A tryptophan, set in a helix among hydrophobic neighbours, marks this site on a phytanoyl-CoA dioxygenase family protein from an unclassified Streptomyces. Its partner is a 64-residue minibinder. All structures and outcomes here are computed predictions, not measurements.

Target sequence: MLEAHLRFEWAAHAVRAPGLLAAVQETIGEAVAVENTFLMIKWPGREFRVPWHQDGTNRRMQLDPARSVAAWLAITDATTANGCLQVNPGSHASGYLGNDREASSARRGRALRVQGMPNGPHDHGLWLPLDAGQACLMDVRLLHRSDSNTTAGARIGLNIRYVAPGAIRSSGVHSPSLYPLTGSSW

Starting binder: MFSLDDENFTPEELREIREVNRIVERSAEFRRRILEEGDIEVPFVLERRRGGRPAISRRRYRRR

Predicted starting complex, target first:
């Protein structure tokens, strides 16, 4: 569920949480906006896997990694049983896969699966469990994934893309609507 | 542009929004850390052991 910070009052407050915002500002500077948010829900009894991907790139834009950071905020406990994040440590050093490696001729977006990222139940990466109310910050180039929730409770996380001025490299589309948090130059 | 009380939601979207809000109300630790205190631990996965931007786990105190 995208644009969660426009749909939930608690999400609009959460993106401004002082501890989280301070950590973001130390990473990308004092002027910060939200580019987007995604509410990541894994309902019990539903198969839902998120394949290996990078947050900072899609078909319309790419984020400057020096001026952006992704946060993943645990709304509920995120465990190995309910689909916590799995990361590929150091994967950001290779940049965006479309920039540094040729994608398959069929689909560039599917290169994340093909580029030695197994898509089986036994390739887990490094698990990153979080208690409710904890967050992690990730370089927007960091490869990450999650498995299905095999528990009886819902698992909810808030993925937040924070940007500094000049972070967005659009491919001919006008700038998206940003959600300014700090600074006056938006 | 979306609104938290926007009438444009489908019945299925409204059911999901209500269930999410119910779960958030029951997540006492999330509410306390994020919505009431704003003091959060940020464990940060370093993307590299060296040469990358350092990750920091930093807690903002709200002392009285």

That tryptophan, target W10, hydrogen-bonds with binder N21 and lies against V24, F30 and L35 from the binder's two helices. A binder strand runs past target L20 and C136. Each candidate modifies the reference, the best design so far, and is compared with it.

The first candidate is I56T/R60A, in the binder's second strand, where neither residue has a lasting target contact. The predicted effect is negative. The replacements make none either, although the pose shifts and binder V20 reaches target I41. The contacts do not explain the decline.

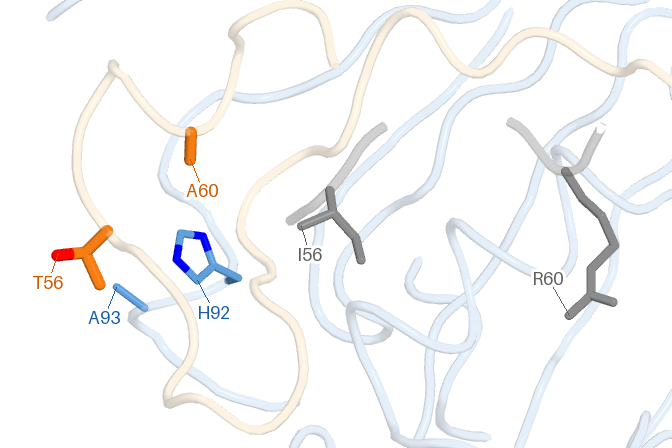
I56T/R60A, with the old binder overlaid on the new pose, shows old side chains in gray, new ones in orange, and target H92 and A93 in blue. The close-ups each come from a single predicted structure, whose polar contacts are dashed; the discussion ignores those that don't recur across predictions.

R33Q/P43I changes an arginine resting on target G133 and a strand proline grazing target L130 and A135. The predicted effect is neutral, and the reference stays. I43 gains backbone hydrogen bonds with target A135 and L137, but Q33 only brushes the surface and binder R48 leaves target H92. Gains and losses may cancel.

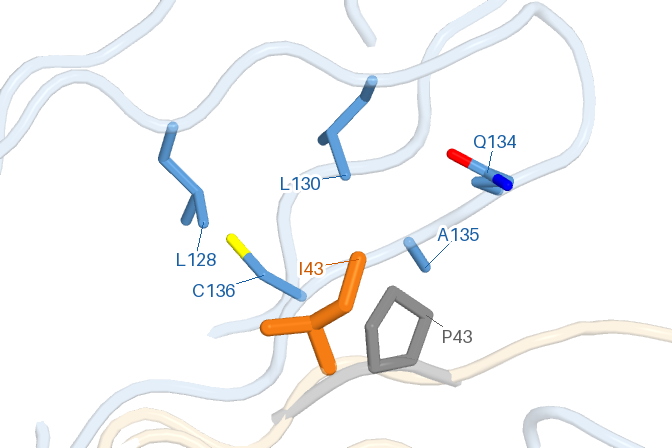
P43I beside target L128, L130, A135 and C136.

In I17F/I40V/A55L, the original I17 touches target F8, I40 touches target G19 and L20, and A55 has no regular partner. The predicted effect is positive, making this the reference. F17 spans target M1 and F8, V40 keeps the same partners, and L55 stays free. Binder V20 adds target I41 and W43. The aromatic ring may seat the first helix better, but no change is isolated.

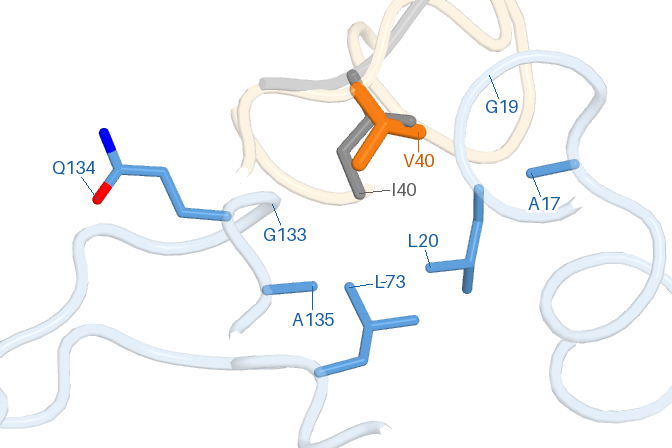
I40V with target A17, G19, L20 and L73.

V24W/P43V replaces a valine against target W10 and the proline, now against target L130 and Q134. Here the predicted effect is strongly negative, and no reliable binding arrangement emerges. Tryptophan plausibly overfills the space beside W10, though the two changes are not separated.

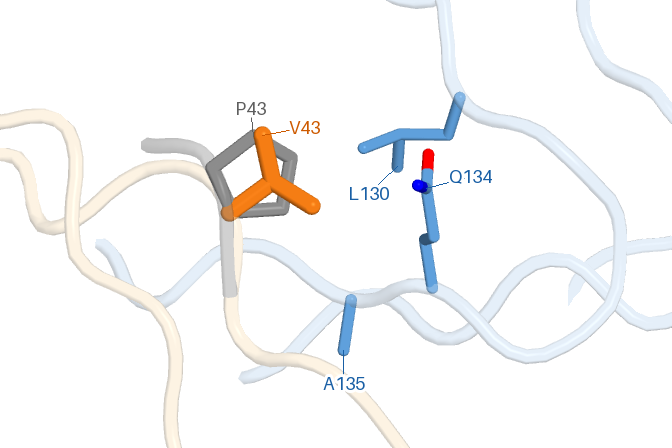
P43V near target L130, Q134 and A135.

Next comes F2H/R33M. Binder F2 lies on target F8 and E9, while R33 touches target G133 and hydrogen-bonds to the A132 backbone. The pair has a negative predicted effect. H2 disengages, and M33 keeps G133 but cannot make the side-chain hydrogen bond. Binder F30 and I34 also leave target L73, so loosening at either the terminus or the second helix could be responsible.

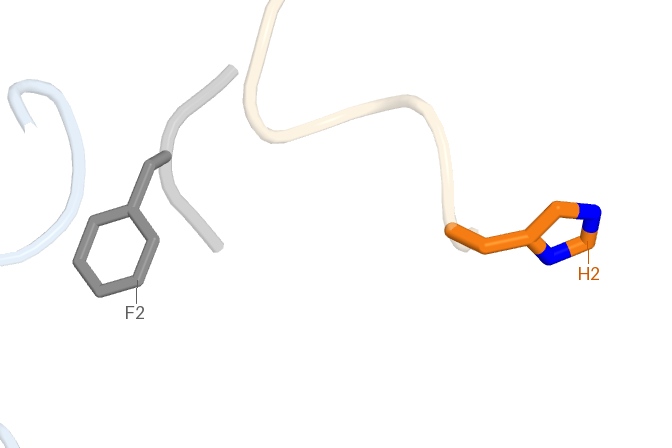
F2H, with the old binder overlaid on the new pose and no target residue near enough to draw.

F9L/V40I/F44M alters binder F9, on target R7; V40, on target G19 and L20; and F44, on target L128, L130 and C136. Its predicted effect is negative. I40 reaches target A14, A17 and L73, but L9 only skims R7, and M44 loses L130 and C136. Giving up the broad aromatic surfaces may cost more than isoleucine recovers.

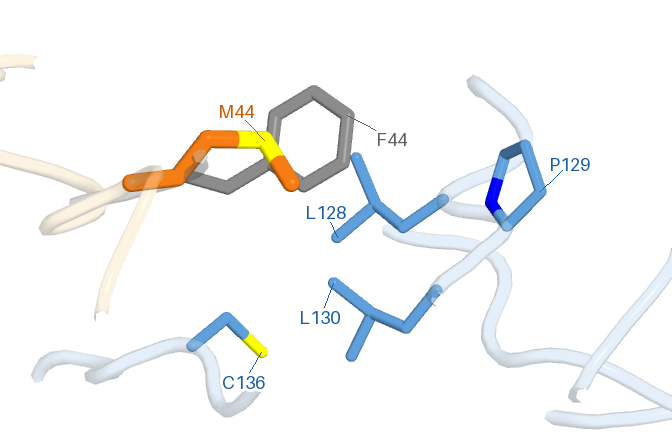
F44M beside target L128, P129, L130 and C136.

With F17V/V24T/F44I, the affected contacts are target M1 and F8 for F17, target W10 for V24, and the same hydrophobic patch for F44. The predicted effect comes out negative. V17 keeps its partners and T24 adds target I75, while I44 loses L130 and C136, as methionine does. Reduced coverage, or a hydroxyl in nonpolar surroundings, could account for this.

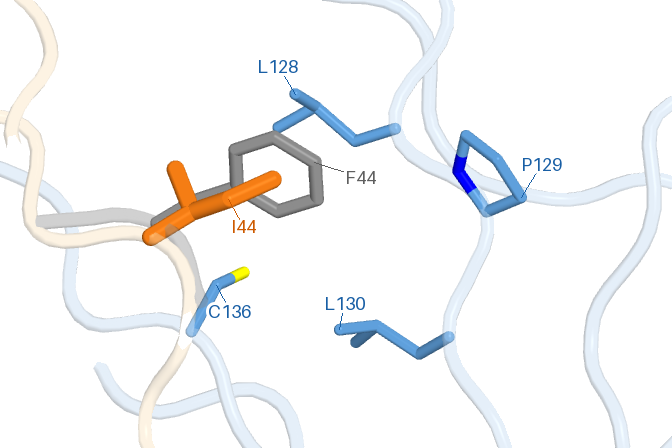
F44I with target L128, P129, L130 and C136.

E12G/G38L changes a helical glutamate with no stable target partner and a loop glycine whose backbone hydrogen-bonds to that of target G19. A large negative predicted effect follows, without a trustworthy model of the complex. Leucine may not fit a turn that glycine allows, and glycine may destabilize the helix.

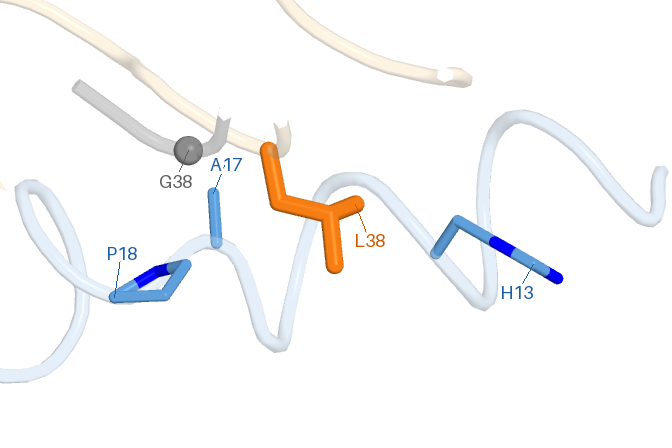
G38L near target H13, A17 and P18.

F2Y/D6L acts on the binder's opening loop, where F2 meets target F8 and E9 and D6 has no persistent contact. The predicted effect is neutral, so neither change is kept. Y2 touches target E9 and A12 and hydrogen-bonds to target Y179, while binder L6 remains unengaged. Losses elsewhere, including binder F9 from target R7, may offset the new bond.

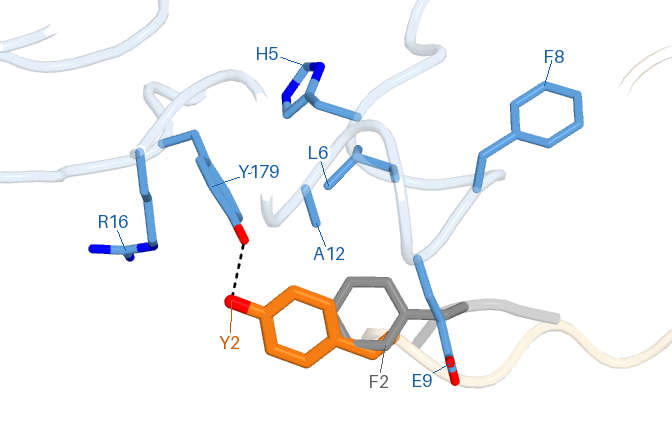
F2Y among target F8, E9, A12 and Y179.

V20I/P43V changes a valine surrounded by target F8, L39, I41, W43 and I156, and the proline on target L130 and Q134. The predicted effect is positive, and both enter the reference. I20 retains all those partners except I156. V43 touches target L128 and forms backbone hydrogen bonds with target A135 and L137. Unlike proline, valine has a backbone NH for strand pairing. That may help, but isoleucine makes the same bonds in the neutral R33Q/P43I, so the credit remains uncertain. The result does point to V24W as the likelier problem in V24W/P43V.

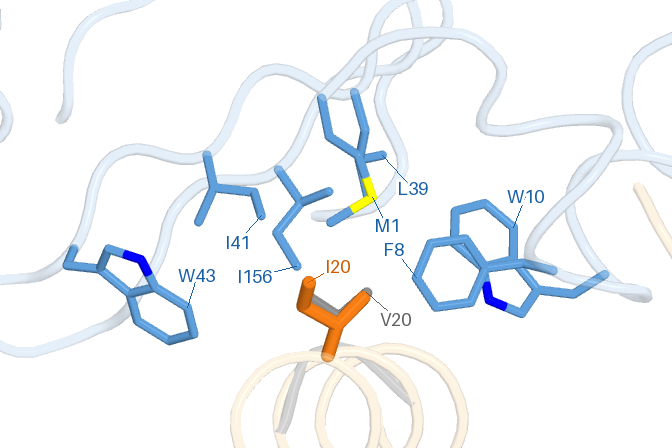
V20I among target F8, L39, I41, W43 and I156.

In the second helix, F30M/L35R replaces a ring contacting target W10, A14, L73 and I75, and a leucine contacting target H13 and A14. The predicted effect is sharply negative, and the binder cannot be placed with confidence. Removing the ring or adding charge beside this nonpolar patch could each disrupt packing.

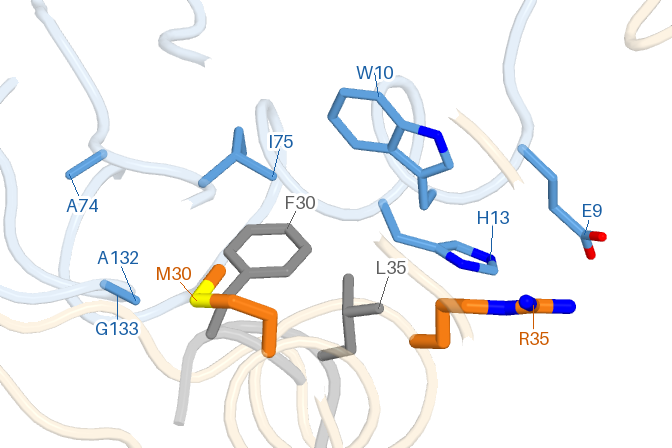
F30M/L35R with target W10, H13, A74 and I75.

E16Q/R33E/I34Q involves binder E16, hydrogen-bonded to target W43; R33, bonded to the target A132 backbone; and I34, against target A14, L73 and G133. This candidate's predicted effect is strongly negative, leaving no dependable pose to inspect. Possible causes include glutamate's inability to donate arginine's hydrogen bond and a polar glutamine in isoleucine's hydrophobic seat.

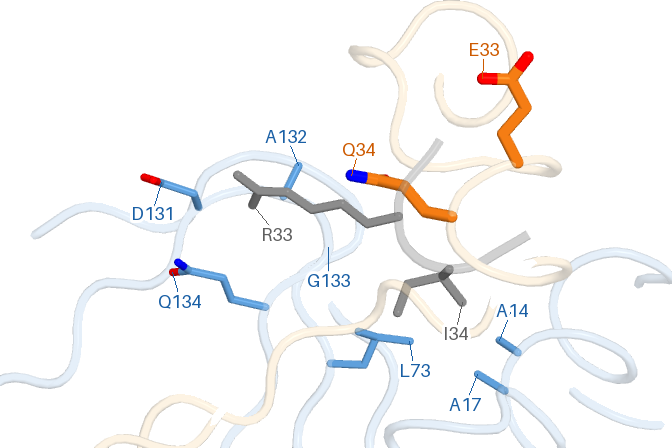
R33E/I34Q beside target A14, L73, A132 and G133.

F9Y/E41D changes the ring on target R7 and a strand glutamate that hydrogen-bonds to target Q134 and pairs with the A135 backbone. With a neutral predicted effect, the reference stands. Y9 hydrogen-bonds to R7, while the shorter D41 loses the Q134 bond but keeps that contact and the backbone pairing. One bond may compensate for the other, or neither may matter much.

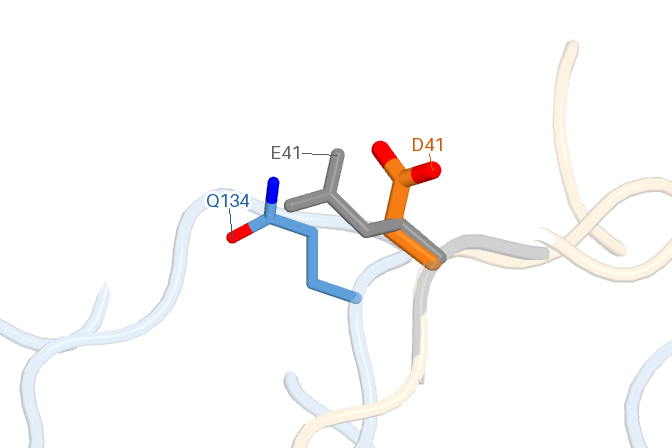
E41D beside target Q134.

E41D/L46G combines the same shortening with a change to a loop leucine that grazes target H92 and D139. The predicted effect is positive, and both changes are carried forward. D41 behaves as before, G46 makes a backbone hydrogen bond with target G90, and binder V45 gains target P89. Glycine probably lets the chain approach more closely. The earlier neutral result with E41D supports this reading, although neither change is tested alone.

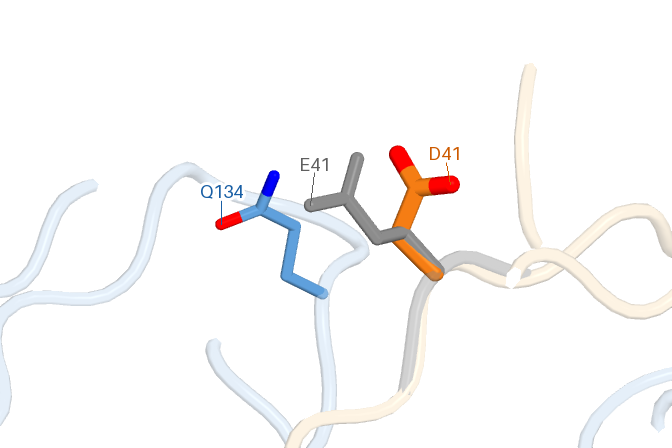
E41D and the neighbouring target Q134.

S3P/E19R replaces a loop serine lightly touching target L6 and a helical glutamate lying on target W43. The predicted effect is neutral, and the reference is retained. P3 meets target R7 and F8, and R19 still lies on W43, suggesting that this contact relies more on the side chain's carbons than on its charge.

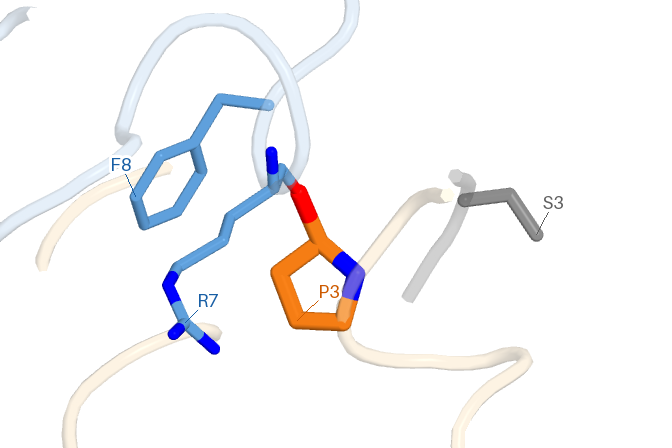
S3P near target R7 and F8, with the old binder overlaid on the new pose.

The best design carries I17F/V20I/I40V/E41D/P43V/L46G/A55L. Its interface is confidently modelled, and the overall predicted effect relative to the start is strongly positive.

Final binder: MFSLDDENFTPEELREFREINRIVERSAEFRRRILEEGDVDVVFVGERRRGGRPLISRRRYRRR

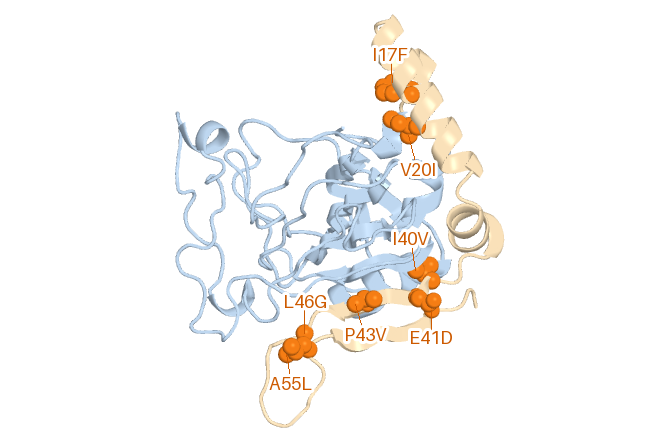
The whole final complex, with the target pale blue, the binder pale orange, and side chains that differ from the start as orange spheres.

The predictions favor hydrophobic helix faces joined to a strand that pairs with the target's backbone, though the combined changes make each preference an inference. In the first helix, they favor an aromatic F17 over target M1 and F8, a branched I20 among target L39, I41 and W43, and a compact V24 beside target W10, which keeps its hydrogen bond to binder N21. In the second, nonpolar F30, I34 and L35 cover the patch around target W10, A14 and L73, with arginine retained at binder position 33.

Further along, the favored binder has glycines at 38 and 46, bonding to target G19 and G90, and a branched residue at 43 that pairs with target A135 and L137. Phenylalanine stays at 44, since both candidates replacing it fare worse. The changes to avoid in the binder appear to be bulk at 24 or 38, loss of the ring at 30, and polar or charged side chains at 34 and 35. Extra contacts alone do not ensure better predicted binding, since several candidates gain them at one spot while losing them at another.